Mutations in a minibinder against a Pontibacter response regulator

The target is a response regulator from Pontibacter, possibly a single domain of it.

Target sequence: MRIAIFENEYDAAVRTPFQAVNIIYFNNSLSVENFPSSQAFGKFYKINQYDKVFIDIDLSKNSEMDGFDVAREILKLGYPETRIIILTGHLGIQAKIVEKGLPKLKVVTKPIFLDDLRAALQ

Starting binder sequence: MKKKKRKIFKRIKRLKMFLRFLINAQKRLERGFKKEMKAILNNDDEDDEEKEEKIEALAKEVQRFQDRLIELLIFLQKLIRKIKKEEKK

Predicted structure:
Amino acid sequence: MRIAIFENEYDAAVRTPFQAVNIIYFNNSLSVENFPSSQAFGKFYKINQYDKVFIDIDLSKNSEMDGFDVAREILKLGYPETRIIILTGHLGIQAKIVEKGLPKLKVVTKPIFLDDLRAALQ
Amino acid sequence: MKKKKRKIFKRIKRLKMFLRFLINAQKRLERGFKKEMKAILNNDDEDDEEKEEKIEALAKEVQRFQDRLIELLIFLQKLIRKIKKEEKK
């Protein structure tokens, strides 16, 4: 299973839970790639190579596109909404997702707990 | 032959019990975080910015503790796998 993670602070909060879930529950079968910005990913037609995409809403600091922009762009390319997971430390994010004109997407809140991550990866 | 395999099996069983204990500690940490976050949100004496600051600080503290638990979980799972691999030799 190939996983793309749009996250500018990957090492601080995101890498460790993914490593744990991969080792404990997925027998190291997950292939995880981090992209700290939209421009680091490059051309979005490549998104179809990934089985799931995790997008941090707060991507915008050093990124040309924020997390909502990334989600919108891959949806325009026909990427299935069921494969998109939003990462957030913010409350009430489902209301904001709808406000941005996006469909109801799966959400994993930070801090990332192993059971929540395991469920999102299934 | 059988005695050596029983010793290895008992060692793996003990490690798996400790792994389960750490996974349950992770779940208790999650419940504690959610309880404290709810208490912060329900404090009518503070505005949204004060609540957000407190929630962010709580989340960072919980993340540090979770990272320590996860390091032990990863270590134990790797150890169990190594012992199982040595059994086949």

All structures, and every verdict on whether a mutation strengthens, weakens or maintains binding, come from computation rather than measurement.

The first design introduces Q26E and L73K into the starting binder and is predicted to diminish binding. Originally, binder Q26 rests against target L114 and binder L73 against target I24. The variant cannot be placed reliably, so its contacts are unknown. Charges beside these hydrophobic residues may be costly, but the starting sequence remains the incumbent without either mutation being tested alone.

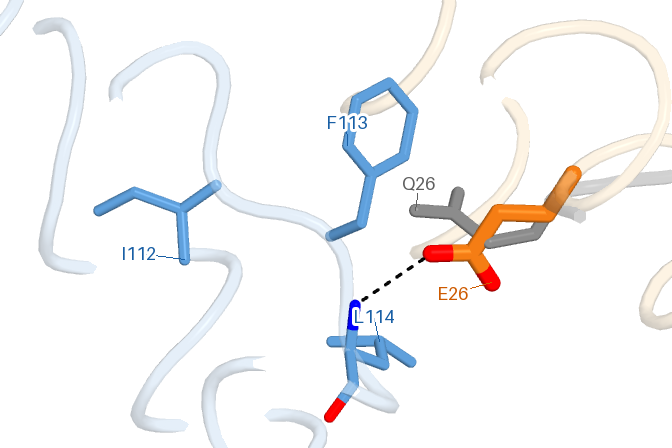
Q26E is shown near target I112, F113 and L114, with the old side chain gray, the new one orange and target residues blue. Throughout, dashed lines are the polar contacts of just the one model drawn; some don't hold up in repeat predictions, and the text doesn't count them.

With I23W and A59I, predicted binding is essentially unchanged. Binder W23 lies against target Y25 and L114, where isoleucine only grazed Y25, and binder I59 extends beyond target P111 to G89 and K110. Binder Q26, L73 and Q77 lose their contacts, which may offset these gains. Neither mutation is kept.

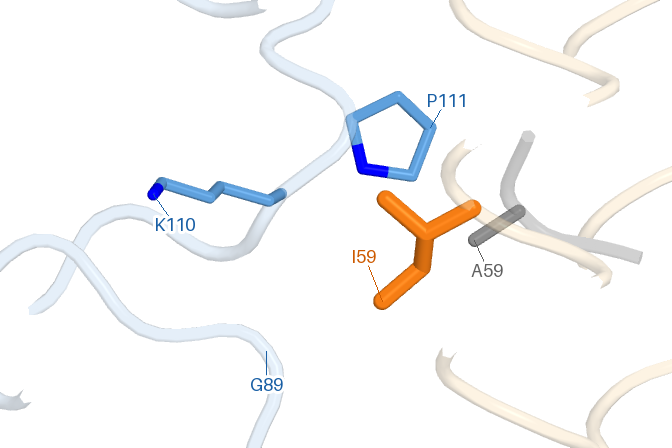
A59I is shown with target G89, K110 and P111.

The combination of L41N, E52D and I70V is computed to be neutral and is set aside. Binder position 41 nearly loses target L91, and position 52 gives up a marginal contact with target H90. The smaller V70 retains target T16 but not P17 or L114, suggesting that those contacts are dispensable.

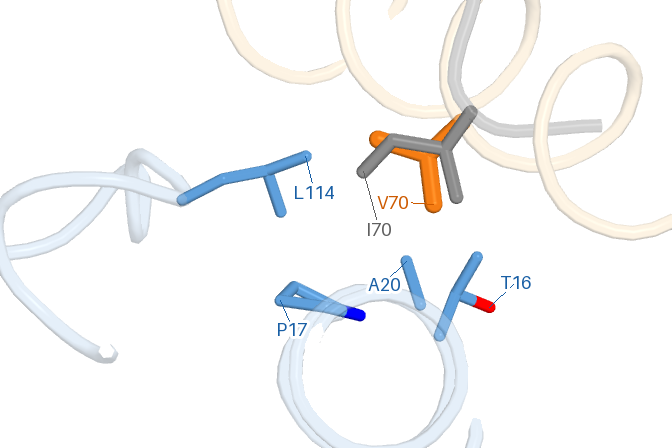
I70V is shown with target T16, P17, A20 and L114.

Together, K34R and Q63R are predicted to boost binding greatly, giving a new incumbent. Binder K34 had no persistent partner, whereas R34 lies against target F113 and forms a salt bridge with target D116. Binder R63 keeps target A13 and trades P111 for a hydrogen bond to the A12 backbone. The pose shifts, and binder E30 escapes the like charge of target D116 while hydrogen-bonding to the L114 backbone. Arginine's long reach and flat, hydrogen-bonding tip plausibly suit both sites, though the credit cannot be divided.

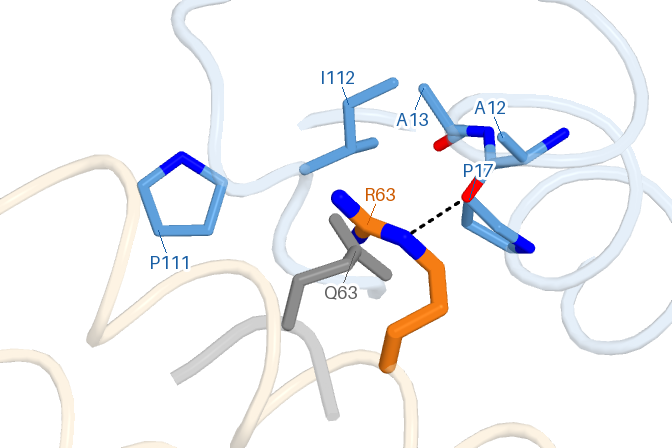
Q63R is shown with target A12, A13, P17, P111 and I112.

Adding K16R, M17V and L73M is computed to be unfavorable, so the incumbent stands. Binder positions 16 and 17 have no lasting target contact before or after. Binder M73 keeps target I24 but exchanges target I23 for L114. In the shifted pose, binder R34 leaves target F113, and binder E30 loses its backbone hydrogen bond and again approaches target D116. Flexible methionine may hold the pose less well than leucine.

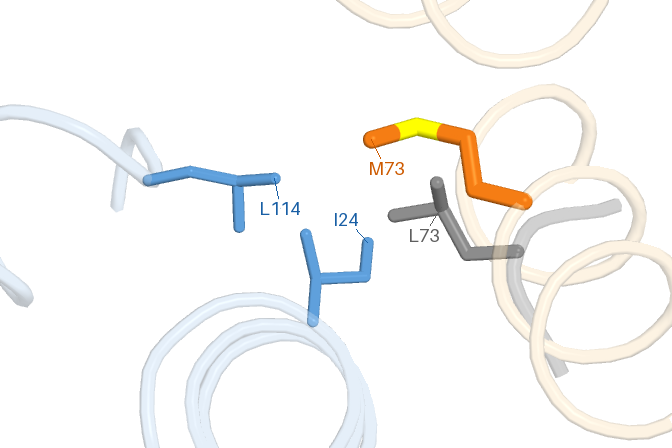
L73M is shown with target I24 and L114, with the old binder superimposed on the new pose.

A design carrying I23A, K27Q and Q77N leaves predicted binding about level and is not retained. Binder A23 still meets target I24. Binder Q27 hydrogen-bonds to target Y25 and D115, which lysine only brushed, and binder N77 replaces contact with target I23 by a hydrogen bond to N28. The new polar bonds may merely substitute for bonds to water.

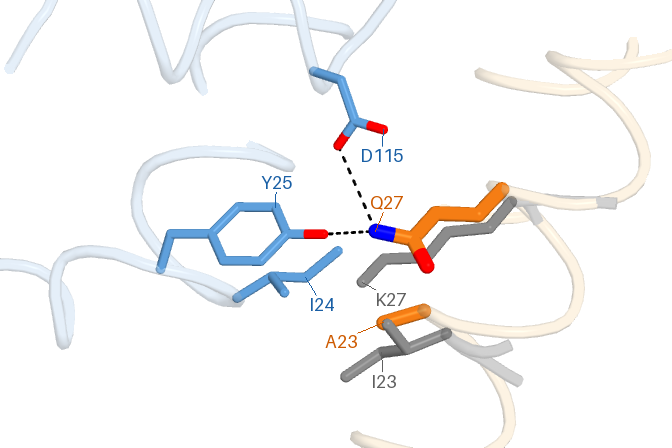
K27Q and I23A are shown with target I24, Y25 and D115.

L41Y, K51M and R63W are jointly predicted to diminish binding and are dropped. Binder W63 covers target A12 and A13 but lacks arginine's backbone hydrogen bond. Binder Y41 still meets target L91, while M51 loses that contact, as do binder D48 and E52. Either region could account for the decline.

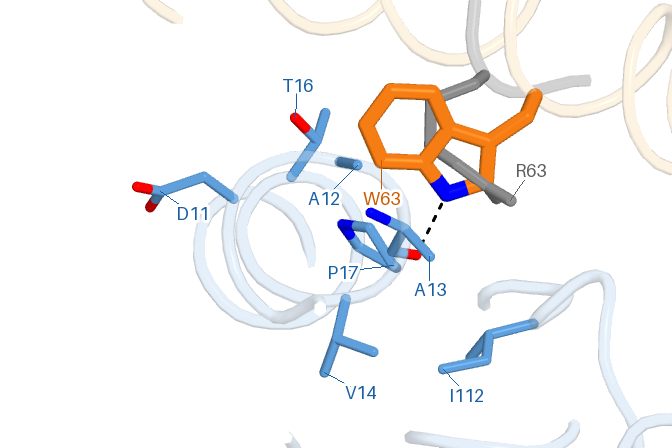
R63W is shown with the target stretch D11 to V14, along with T16, P17 and I112.

The pair A59L and R63P is computed to be unfavorable, leaving the incumbent in place. Binder L59 reaches target K110 as well as P111. Binder P63 keeps target A13 but cannot donate the hydrogen bond to A12. Proline also disrupts helical backbone bonding, so it may distort the binder's second helix.

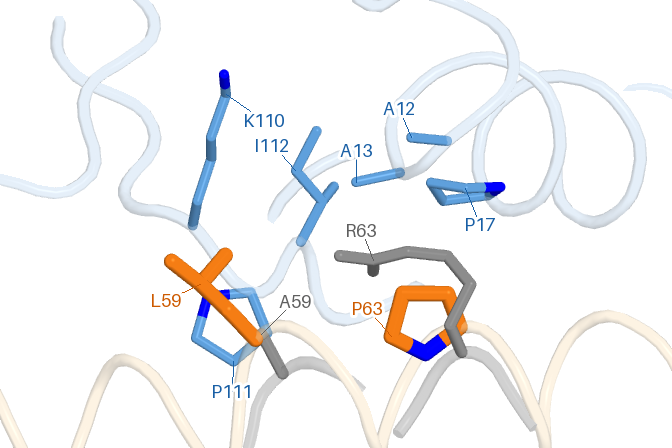
R63P and A59L are shown with target A12, A13, K110 and P111.

Introducing R34L and Q77W is predicted to diminish binding sharply, and both are discarded. Binder L34 still touches target F113 but cannot pair with D116, while binder W77 meets target I23 just as glutamine did. Contacts with target P111 and L91 also rearrange. The missing salt bridge is a likely cause, and a new one between binder K27 and target D115 apparently does not compensate.

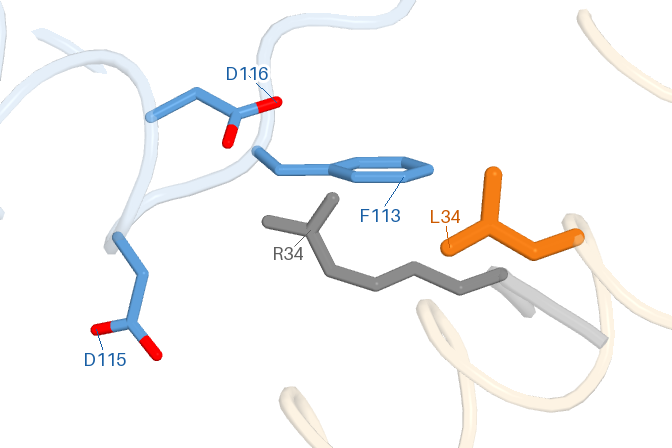
R34L is shown with target F113, D115 and D116.

Q26E, E30L and D67Y together are computed to be neutral, and the incumbent is kept. Binder L30 retains target F113 and removes a repulsion with D115. It forfeits the hydrogen bond to the target L114 backbone, but in the shifted pose binder E26 supplies one. Binder Y67 swaps a hydrogen bond to target T16 for bonds to the A12 and A13 backbone. Glutamate can thus be tolerated at position 26, which casts suspicion on L73K in the first design.

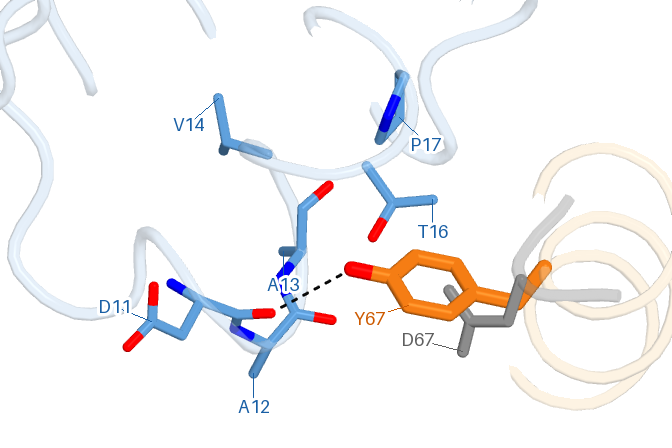
D67Y is shown with target A12, A13, T16 and P17, with the old binder superimposed on the new pose.

The mutations F18K, I70L and R81L are predicted to boost binding, and this design becomes the incumbent. Binder L70 keeps target T16, Q19 and A20 while releasing target I23, and binder L73 gains target A20. Positions 18 and 81 have no sustained target contact in either form. Leucine may fit the target helix better, and it favors helices more than isoleucine does, but the other mutations could act through the binder's fold.

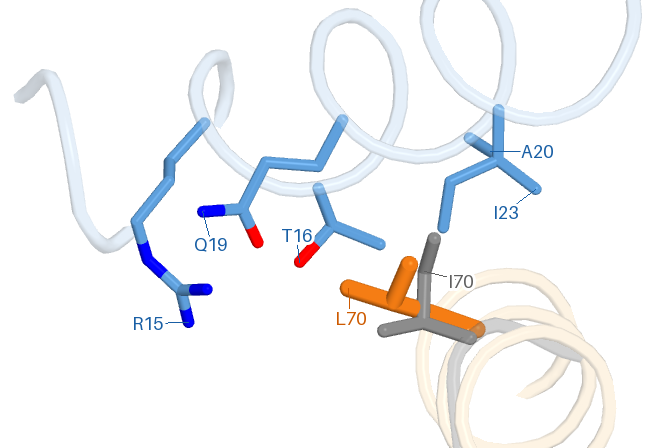
I70L is shown with target R15, T16, Q19, A20 and I23.

Predicted binding is preserved with K3L and K16R, which are not carried forward. Neither binder position engages the target before or after. This makes K16R a less likely cause of the earlier decline with M17V and L73M.

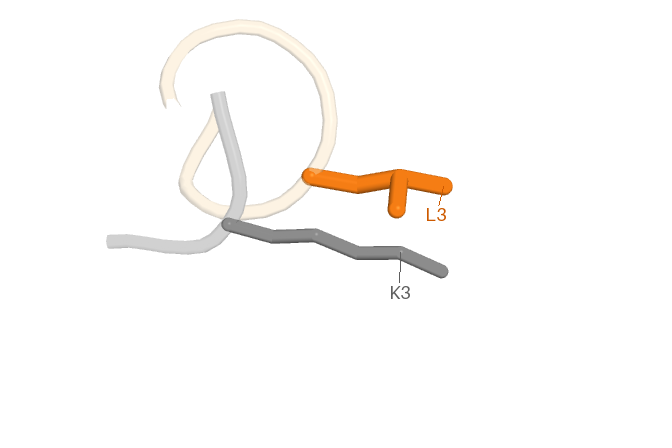
K3L is shown, with no target residue near enough to draw.

Combining L72K, L73M and Q77N is computed to be strongly unfavorable, so the incumbent persists. Binder L73 spanned target A20, I23 and I24, whereas M73 holds only I24. Binder N77 touches target I23 instead of hydrogen-bonding to N28, and the shifted pose separates binder R34 from target F113. Methionine again looks a poorer fit, although K72, which makes no stable target contact, might disturb the fold.

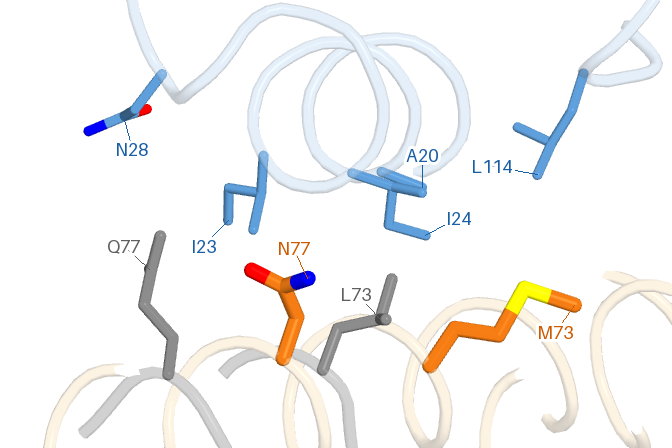
L73M and Q77N are shown with target A20, I23, I24, N28 and L114.

A large drop in binding is predicted for I23F, A59Y and L70T, and none is adopted. In the incumbent, binder I23 meets target I24, A59 meets target P111, and L70 meets target T16, Q19 and A20. No dependable pose emerges for the variant. Because positions 23 and 59 tolerated larger residues earlier, bulk alone is a weak explanation. The tyrosine ring may be too much at 59, or threonine too polar at 70.

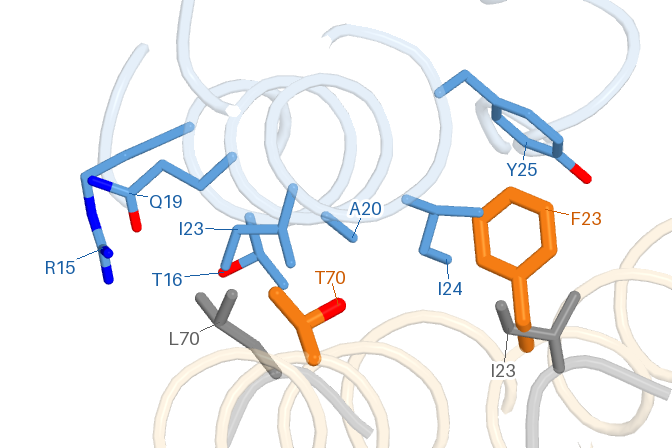
L70T and I23F are shown with target T16, Q19, A20, I23 and I24, with the variant superimposed on the earlier pose.

Q26K, E52A and V62G are together predicted to diminish binding severely and are rejected. Binder K26 still meets target L114, but A52 loses glutamate's hydrogen bond to the target L91 backbone. Binder G62 gives up valine's contacts with target P111 and F113. The pose shifts, breaking the hydrogen bonds from binder R63 and D67. Glycine plausibly leaves a cavity and loosens the helix.

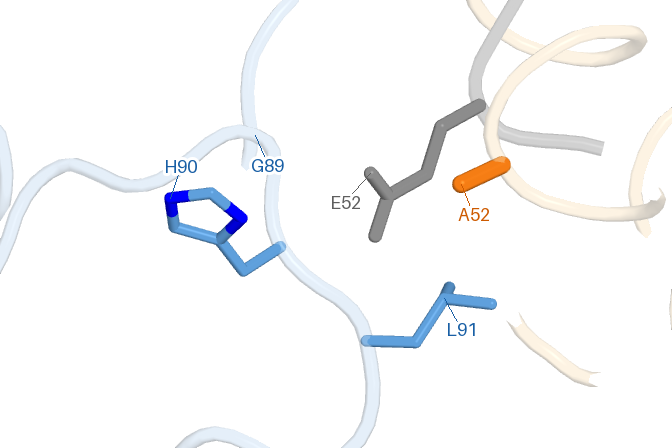
E52A is shown with target G89, H90 and L91.

The set F33K, L41R and Q77N is computed to be favorable and becomes the incumbent. Binder K33 largely withdraws from target F113, R41 keeps leucine's contact with target L91, and N77 gives up the hydrogen bond to target N28. Binder K27 gains a hydrogen bond to target Y25, and binder E30 is no longer close to target D115. That electrostatic relief may help, but the mutated residues' own contacts do not explain the gain.

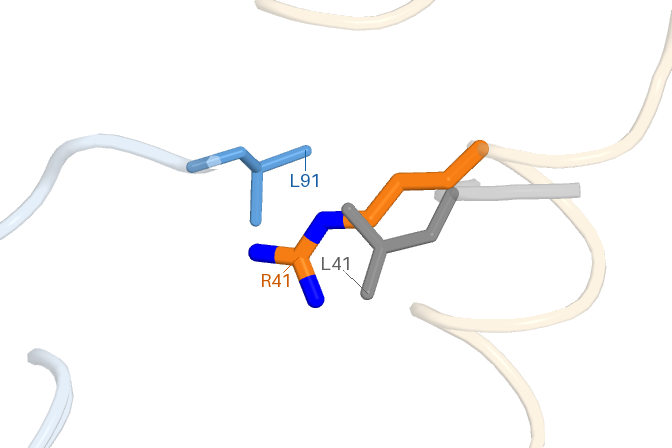
L41R is shown with target L91.

With E30A, R34W and L69I, the computed effect is strongly unfavorable, and the incumbent holds. Binder L69 only skimmed target I24 and L114, but E30 and R34 both lay against target F113, bonding respectively to the L114 backbone and to D116. The variant's placement is too uncertain to assign contacts. Neither alanine nor tryptophan could restore the salt bridge, consistent with the decline that accompanied R34L.

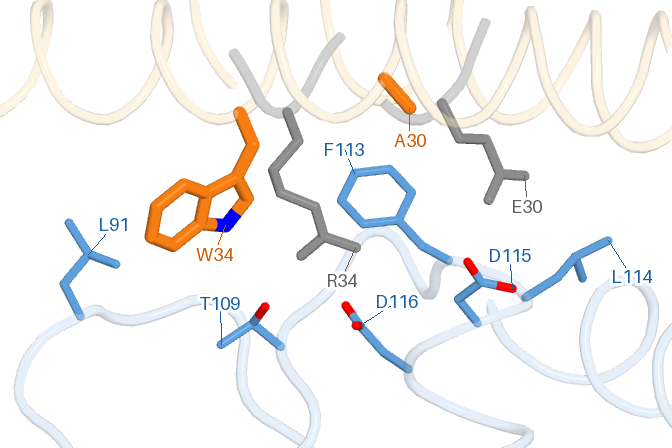
R34W and E30A are shown with target F113, L114, D115 and D116.

The best design carries F18K, F33K, K34R, L41R, Q63R, I70L, Q77N and R81L. It is predicted to bind far better than the starting sequence, with a confidently modelled interface.

Final binder sequence: MKKKKRKIFKRIKRLKMKLRFLINAQKRLERGKRKEMKAIRNNDDEDDEEKEEKIEALAKEVRRFQDRLLELLIFLNKLILKIKKEEKK

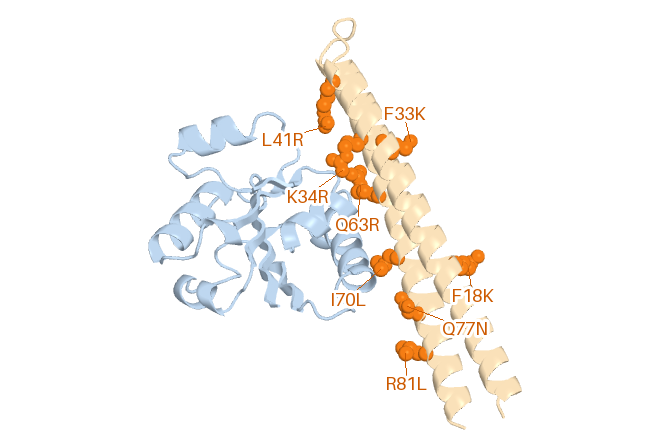
The final complex is shown with the target pale blue, the binder pale orange and side chains differing from the start as orange spheres.

The predictions favor a binder that covers the target's P111 to D116 stretch and the helical face from T16 to I24. At the former, they favor arginine at binder position 34 for target F113 and D116, and hydrophobic M37 and V62 over target P111 and F113. Hydrogen-bonding side chains address the exposed backbone, with binder E30 reaching target L114 and binder Q66 reaching target I112. Along the helix, they favor leucine at binder positions 70 and 73, with D67 bonding to target T16. Arginine is also preferred at 63, although it is not among the final model's main contacts. At the edges, binder K27 pairs with target D115 and binder R41 meets target L91.

The predictions disfavor uncharged replacements for binder R34, lysine or methionine at 73, threonine at 70, and glycine or proline at 62 and 63 respectively. Each was tested alongside other mutations, so these preferences are inferences, and extra contacts alone do not reliably improve predicted binding.